# Nanobody mutations against a PEGA domain-containing protein

The target is a PEGA domain-containing protein from Geothermobacter hydrogeniphilus.

Target sequence: MLVLLLFVAGCGGYYSGTTQKQTVSALQFVGNVDNARVVVDGAEPFSIASIQNYEIAPGKHSIKIYRGDRLLVNRVVFLGNHQTTEVRVP

Starting nanobody (both chains numbered sequentially): QVQLVESGGGLVQAGGSLRLSCAASGIDISEYSLAWYRQDPGKQRALVARISILGDTTYDDSVKGRFTISRDNAKNTVHLQMNSLKPEDTAVYYCNAKNPNTDEDYWGQGTQVTVSS

Here is the predicted structure of the unmutated complex.
């Protein structure tokens, strides 16, 4: 009971500004995103249909975008800290 | 020079397992749809399993639940894990790599799998 009251008071102080995100760069996929999948740096593919911002570490990244097995995008991007880069999907 | 080399075939008793491997050189398999086909004497090659560029798999109904295709893009290899083998699985197995964006189509020389009862 006392612990719950302390948490309510602590939540009133908001620690939202202290939540740390170590990855501060992003990709934003725009255009025809339906039925498209992305491979970033040769990793596991993911669907981009509902992703507004994909957070990623700063630096060099390989971006490939497929619809089925059809390769639509084959880019290398360089992201600085706090940079968001648009990747258009045809 | 593109080369696909199959290995891991042989003689095995019914109910046993084999793991086929296909090592590719001269291509980067990450750009290819990969498959295993089988051929019986006097017959056309038949699809056994396929794995797409993005890892989606399809299997012939006769092998579903028994065979597993996998790809290792870092090692430039594709594999077929064959479990619960039956005498009717006896055939020559071929590795195939097809680039759906360029229509390149490569085949290995085949490896014999023989399943004794």
């Amino acid at each position: 009971m006392l612990v719950l009251l302390l948490f309510v008071a602590g939540c009133g102080g908001y620690y939202s500004g202290t939540t740390q995100k170590q990855t501060v760069s992003a990709l934003q996929f725009v255009g025809n995103v339906d039925n498209a999948r992305v491979v970033v740096d040769g990793a596991e593919p993911f669907s981009i249909a509902s992703i507004q911002n994909y957070e990623i570490a700063p630096g060099k990244h390989s971006i490939k975008i497929y619809r089925g097995d059809r390769l639509l995008v084959n880019r290398v991007v360089f992201l600085g800290n706090h940079q968001t880069t648009e990747v258009r999907v045809p | 020079q593109v080369q696909l080399v199959e290995s891991g075939g042989g003689l095995v008793q019914a109910g046993g397992s084999l793991r086929l491997s296909c090592a590719a050189s001269g291509i980067d398999i990450s750009e290819y749809s990969l498959a295993w086909y089988r051929q019986d004497p006097g017959k056309q090659r038949a699809l056994v399993a396929r794995i797409s560029i993005l890892g989606d798999t399809t299997y012939d109904d006769s092998v579903k639940g028994r065979f597993t295709i996998s790809r290792d893009n870092a090692k430039n290899t594709v594999h077929l894990q064959m479990n619960s083998l039956k005498p009717e699985d006896t055939a020559v197995y071929y590795c195939n790599a097809k680039n759906p964006n360029t229509d390149e189509d490569y085949w290995g020389q085949g490896t014999q799998v023989t399943v004794s009862s």

All structures and binding outcomes here are computer predictions, not measurements.

## Trial 1: I53F and L54I

Q: In the binder's CDR2, Ile53 rests against target Tyr66 and Asp69, making a backbone hydrogen bond to Asp69. Binder Leu54 contacts target Arg37, Pro45 and Tyr66. How does the I53F/L54I variant fare against the parent sequence, here the starting design?

A: It is predicted to fare far worse, with no reliable placement on the target. Added bulk at 53 or branching near the backbone at 54 may spoil the fit.

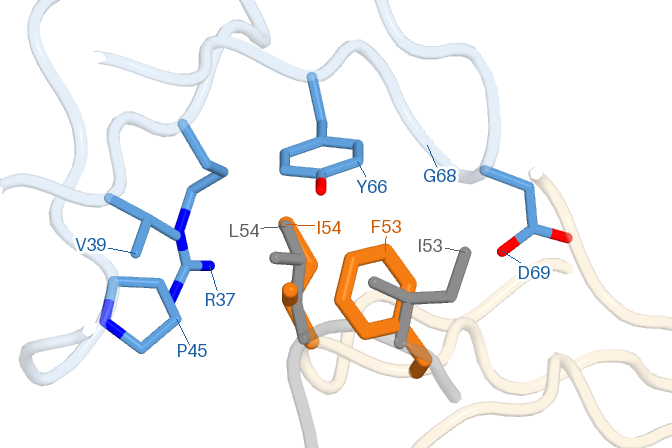
I53F and L54I near target Arg37, Pro45, Tyr66 and Asp69, with old side chains gray, new ones orange and target residues blue. The close-ups each come from a single predicted structure, whose polar contacts are dashed; the text goes by what most predictions agree on, which may be fewer bonds.

## Trial 2: S52F and L54F

Q: Binder Ser52, in CDR2, only grazes target Asp69, while Leu54 meets target Arg37, Pro45 and Tyr66. True or false: S52F with L54F would impair recognition?

A: True; predicted recognition is severely impaired, and the binding position becomes uncertain. The aromatic rings may need more room than this loop has.

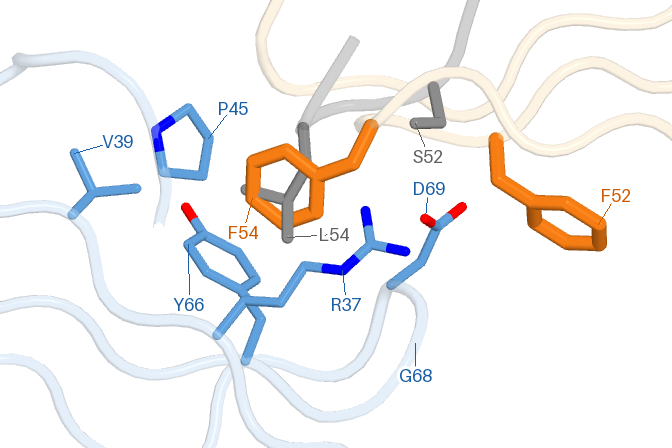
S52F and L54F near target Arg37, Pro45, Tyr66 and Asp69.

## Trial 3: L54W and N101Y

Q: Binder Leu54 lies against target Arg37, Pro45 and Tyr66. Binder Asn101, in CDR3, hydrogen-bonds to the backbone of target Asp69 and Leu71. Does binding get worse or better with L54W and N101Y?

A: Much worse, the prediction says, with no dependable complex. Tryptophan may overfill leucine's place, and tyrosine is unlikely to reproduce asparagine's short-reach hydrogen bonds.

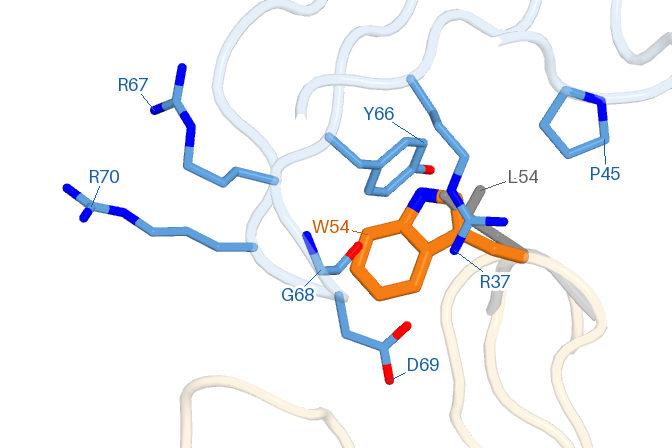
L54W laid onto the parent's pose, near target Arg37, Pro45 and Tyr66.

## Trial 4: L54I and P100K

Q: Binder Leu54 touches target Arg37, Pro45 and Tyr66, and binder Pro100, in CDR3, touches target Asp69. How would binding shift with L54I and P100K?

A: It is expected to weaken sharply, and no trustworthy arrangement emerges. Lysine could in principle pair with an aspartate, but any such benefit fails to rescue this combination.

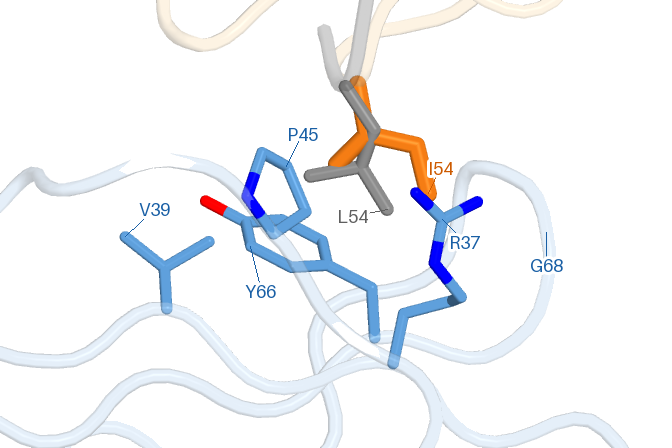
L54I near target Arg37, Pro45 and Tyr66.

## Trial 5: S30V and D56Y

Q: Binder Ser30, in CDR1, brushes target Tyr66. Binder Asp56, in CDR2, forms a salt bridge with target Arg37. With S30V and D56Y, does the binder hold on any differently?

A: Yes, its modelled hold is far weaker and its placement unclear. Losing the charge that pairs with Arg37 is a plausible cause, though the valine may contribute.

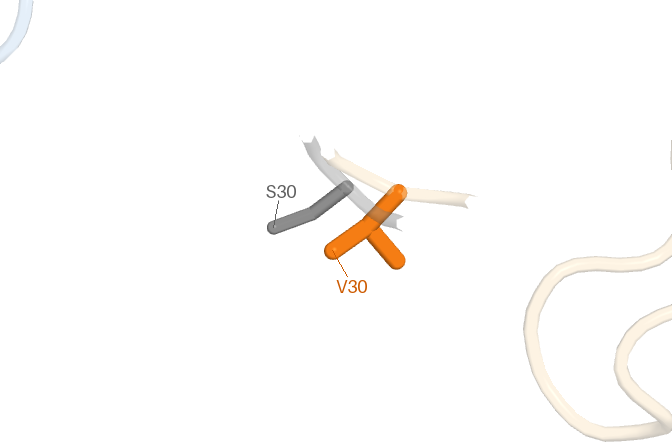
S30V, with no target residue close enough to be drawn.

## Trial 6: L54N and D56F

Q: Binder Leu54 contacts target Arg37, Pro45 and Tyr66, and binder Asp56 pairs with that same arginine. How does the L54N/D56F variant compare with the parent sequence?

A: It fares far worse in the prediction, which finds no convincing way to dock it. Giving up a hydrophobic side chain and a negative charge together probably undermines the grip around Arg37.

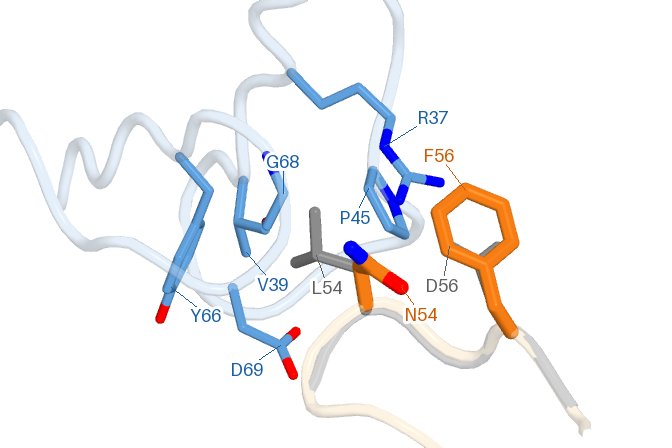
L54N and D56F laid onto the parent's pose, near target Arg37, Pro45 and Tyr66.

## Trial 7: S33Y and N101K

Q: Binder Ser33, in CDR1, makes faint contact with target Asp69, and binder Asn101 bonds to the backbone of target Asp69 and Leu71. True or false: S33Y with N101K would impair recognition?

A: True; computed recognition falls steeply, leaving no credible binding position. Tyrosine may crowd Asp69, or the long lysine may miss the backbone groups that asparagine reaches.

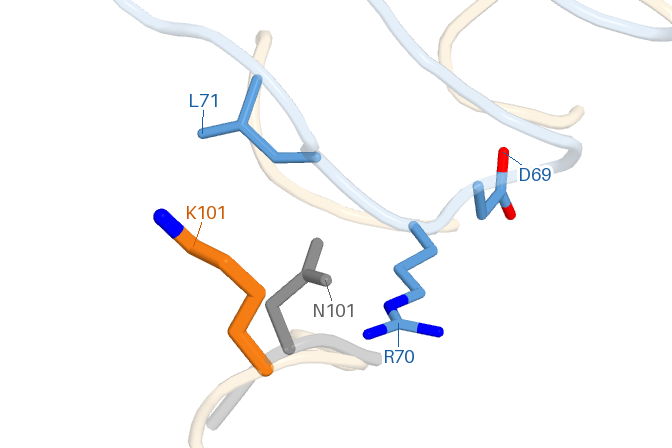
N101K laid onto the parent's pose, near target Asp69, Arg70 and Leu71.

## Trial 8: S33R and S52A

Q: Binder Ser33 and Ser52 both just skim target Asp69. Does binding get worse or better with S33R and S52A?

A: Better, according to the prediction. Arg33 forms a salt bridge with Asp69, while Ala52 keeps a light touch. The new charge pair is an attractive explanation, but neither mutation is tested alone. Both carry forward into the parent sequence.

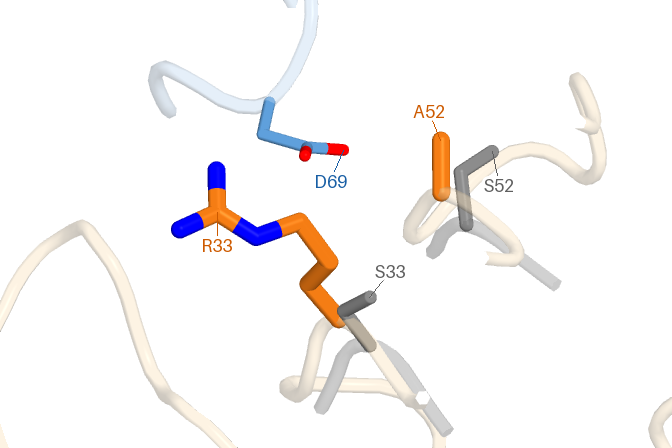
S33R and S52A near target Asp69.

## Trial 9: R33M and P100I

Q: Binder Arg33 has a salt bridge to target Asp69, which binder Pro100 also touches. How would binding shift with R33M and P100I?

A: It is predicted to weaken greatly. Met33 lies against Asp69 without a charge to offer, and Ile100 contacts target Asp69 and Arg70. Hydrophobic side chains may be poor partners for this charged patch.

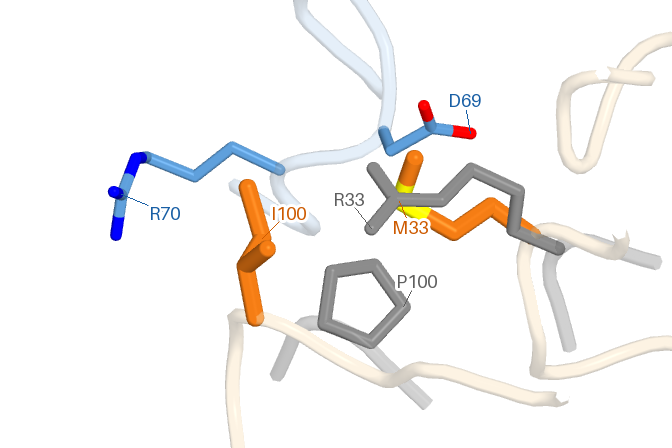
R33M and P100I near target Asp69 and Arg70.

## Trial 10: L54M and D56P

Q: Binder Leu54 sits against target Arg37, Pro45 and Tyr66, with binder Asp56 bridging to Arg37. With L54M and D56P, does the binder hold on any differently?

A: Yes, it loses much of its predicted hold and has no well-defined placement. Methionine is a fairly conservative substitute, but proline removes the charge and may also distort CDR2.

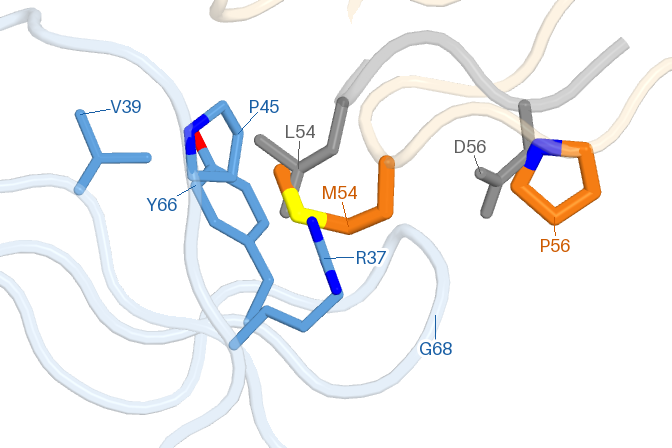
L54M and D56P near target Arg37, Pro45 and Tyr66.

## Trial 11: A52V

Q: Binder Ala52 hardly reaches target Asp69. How does the A52V variant fare against the parent sequence?

A: It is predicted to fare worse. Val52 presses more fully on Asp69, but binder Asn101 loses a contact with target Arg70. Extra bulk here probably nudges the rest of the interface out of place.

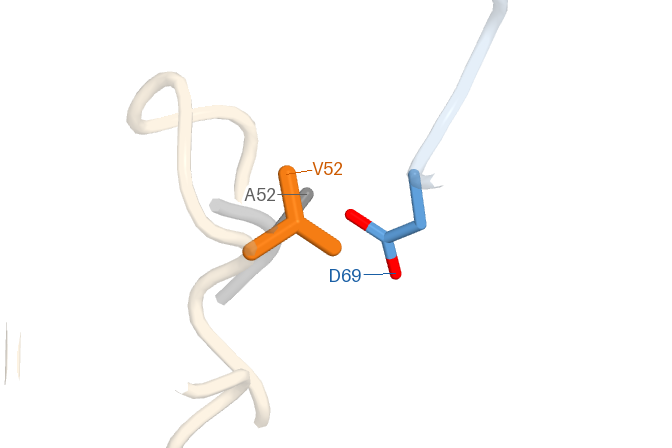
A52V near target Asp69.

## Trial 12: I53V and K98Y

Q: Binder Ile53 contacts target Tyr66 and Asp69, with a backbone hydrogen bond to the latter. Binder Lys98, in CDR3, has no lasting target contact. True or false: I53V with K98Y would impair recognition?

A: False; predicted recognition improves. Val53 keeps isoleucine's contacts, and Tyr98 also makes no persistent contact. Elsewhere, binder Pro100 gains contact with target Arg70, binder Arg33 trades its salt bridge for simple packing against Asp69, and binder Asn101 loses its hydrogen bond to the Asp69 backbone. These shifts do not clearly explain the gain. Both mutations join the parent sequence.

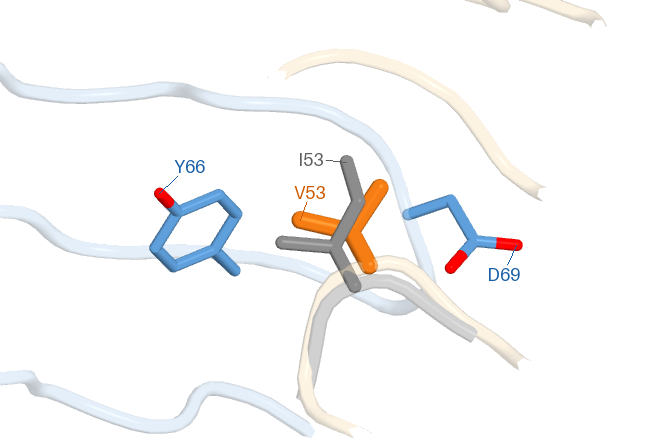
I53V near target Tyr66 and Asp69.

## Trial 13: L54E and N101A

Q: Binder Leu54 meets target Arg37, Pro45 and Tyr66. Binder Asn101 now leans on target Arg70 and hydrogen-bonds to the Leu71 backbone. Does binding get worse or better with L54E and N101A?

A: Far worse, as modelled, with no reliable complex. Glutamate might complement Arg37 but probably suits the proline and tyrosine rings poorly, and alanine's side chain cannot hydrogen-bond.

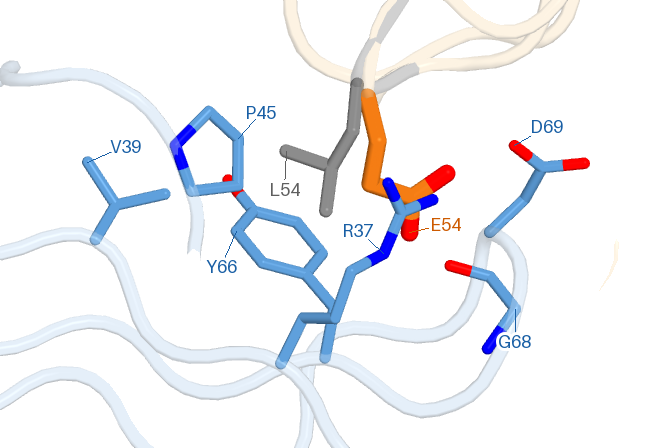
L54E laid onto the parent's pose, near target Arg37, Pro45 and Tyr66.

## Trial 14: A52Y and N101L

Q: Binder Ala52 lightly touches target Asp69, while binder Asn101 contacts target Arg70 and bonds to the Leu71 backbone. How would binding shift with A52Y and N101L?

A: It is expected to weaken drastically, and the docking becomes uncertain. Tyrosine may be too large where even valine is unfavorable, and leucine has asparagine's approximate size without its polar amide.

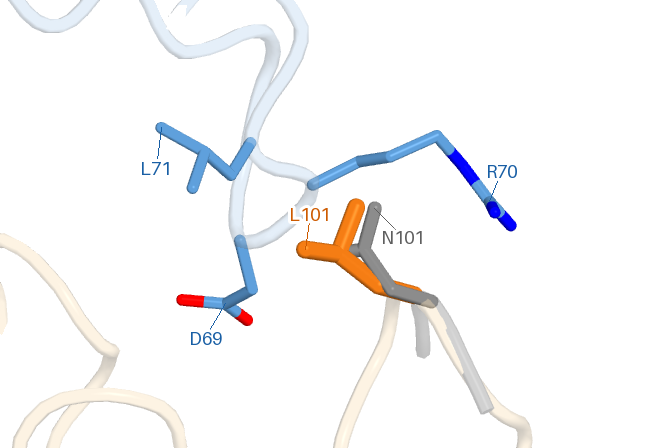
N101L laid onto the parent's pose, near target Asp69, Arg70 and Leu71.

## Trial 15: P100A

Q: Binder Pro100 rests against target Asp69 and Arg70 and makes a backbone hydrogen bond to Arg70. With P100A, does the binder hold on any differently?

A: Yes, it is predicted to hold on better. Ala100 keeps the same contacts, so they alone do not explain the gain. Removing proline's ring may let CDR3 settle more comfortably. P100A is carried forward.

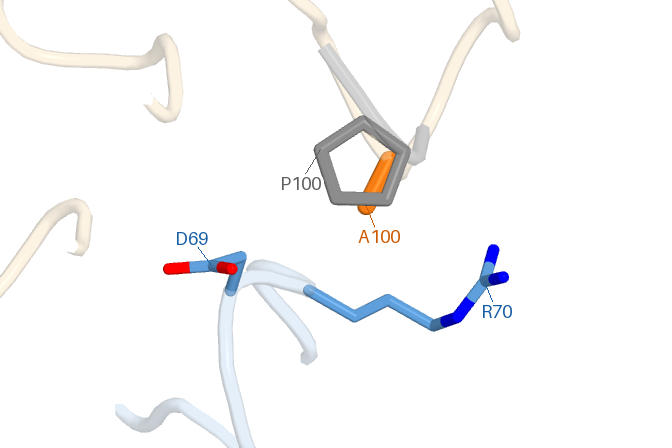
P100A near target Asp69 and Arg70.

## Trial 16: A100F

Q: Binder Ala100 contacts target Asp69 and Arg70, with a backbone hydrogen bond to Arg70. How does the A100F variant compare with the parent sequence?

A: It fares worse in the prediction. Phe100 retains the hydrogen bond and the Asp69 contact but no longer packs against Arg70. A small side chain probably allows a closer approach.

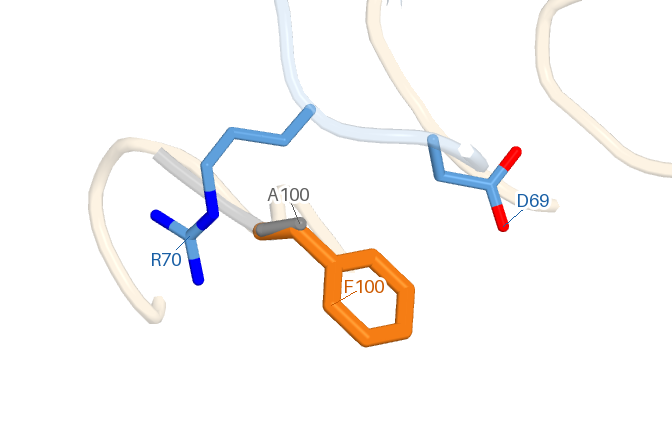
A100F near target Asp69 and Arg70.

## Trial 17: L54V

Q: Binder Leu54 spans target Arg37, Pro45 and Tyr66. True or false: L54V would impair recognition?

A: True; predicted recognition is badly impaired. Val54 still meets Pro45 and Tyr66 but falls short of Arg37. This lone mutation suggests that hydrophobicity is not enough and that leucine's reach and shape matter, which may also bear on the earlier paired mutations at 54.

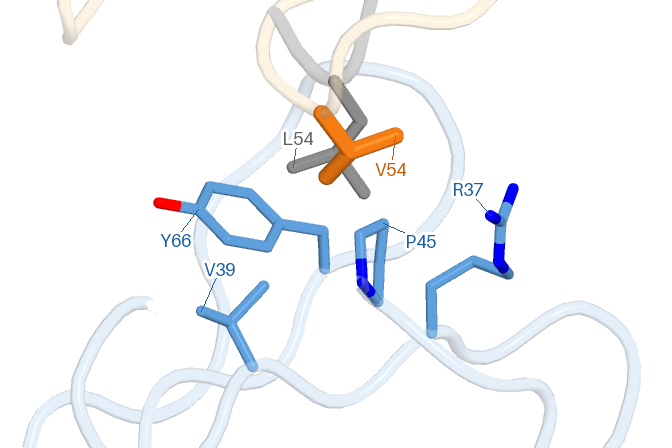
L54V near target Arg37, Pro45 and Tyr66.

## Trial 18: L54E and N101Y

Q: Binder Leu54 contacts target Arg37, Pro45 and Tyr66. Binder Asn101 lies against target Arg70 and Leu71, hydrogen-bonding to the Leu71 backbone. Does binding get worse or better with L54E and N101Y?

A: Much worse, by prediction, and the variant cannot be placed with any assurance. A charge in place of leucine and a ring in place of asparagine may disturb the CDR2 and CDR3 footholds together.

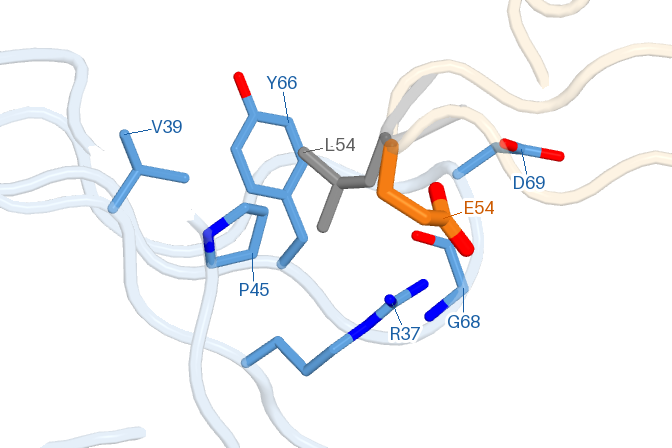
L54E laid onto the parent's pose, near target Arg37, Pro45 and Tyr66.

## Trial 19: A52G and D56I

Q: Binder Ala52 grazes target Asp69, and binder Asp56 forms a salt bridge with target Arg37. How would binding shift with A52G and D56I?

A: It is predicted to weaken. Gly52 still brushes Asp69, and Ile56 rests against Arg37 without the charge pairing. The complex survives without that bridge, but its loss, or glycine's added flexibility, probably carries a cost.

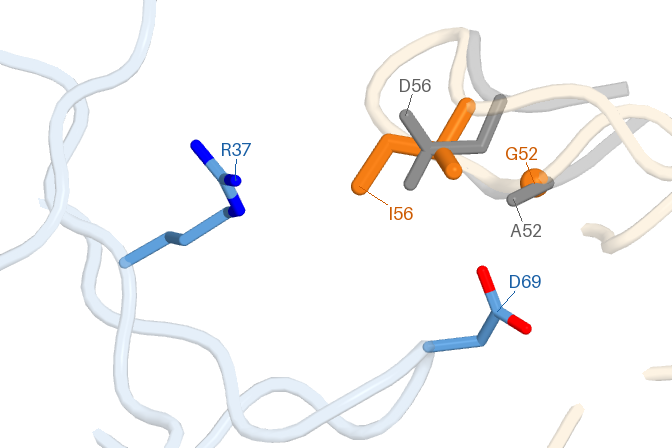
A52G and D56I near target Arg37 and Asp69.

## The resulting design

The best design overall comes from trial 15 and carries S33R, S52A, I53V, K98Y and P100A. It is predicted to bind far better than the starting nanobody, with a confidently modelled interface.

Final sequence: QVQLVESGGGLVQAGGSLRLSCAASGIDISEYRLAWYRQDPGKQRALVARIAVLGDTTYDDSVKGRFTISRDNAKNTVHLQMNSLKPEDTAVYYCNAYNANTDEDYWGQGTQVTVSS

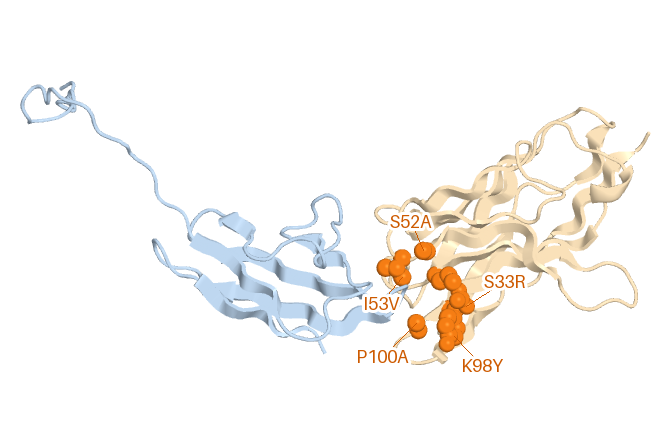
The whole final complex, with the target pale blue, the binder pale orange and side chains that differ from the start as orange spheres.

## What this target wants from a binder

Around the target's strand residues Arg37 and Tyr66 and loop residue Pro45, the predictions favor leucine at binder position 54. Every variant that replaces it fares far worse, although only valine is tested alone. They also favor Asp56, whose negative charge complements Arg37. Binder Glu31, never mutated, forms a salt bridge with target Lys64 and a hydrogen bond to Tyr66 in the final design.

Around the target's loop residue Asp69 and the adjoining strand residues Arg70 and Leu71, the predictions mostly favor compact side chains: alanine at binder positions 52 and 100, valine at 53 with its backbone bond to Asp69, and asparagine at 101 to bond with the Leu71 backbone. The long Arg33 is also favored, though it ends up packing against Asp69 without a salt bridge. The evidence for positions 33, 53, 56 and 101 comes only from paired mutations, as does that for Tyr98, which has no stable target contact.

The predictions argue against replacing Leu54, giving up the charge at 56 or the amide at 101, and adding bulk at 52 or 100.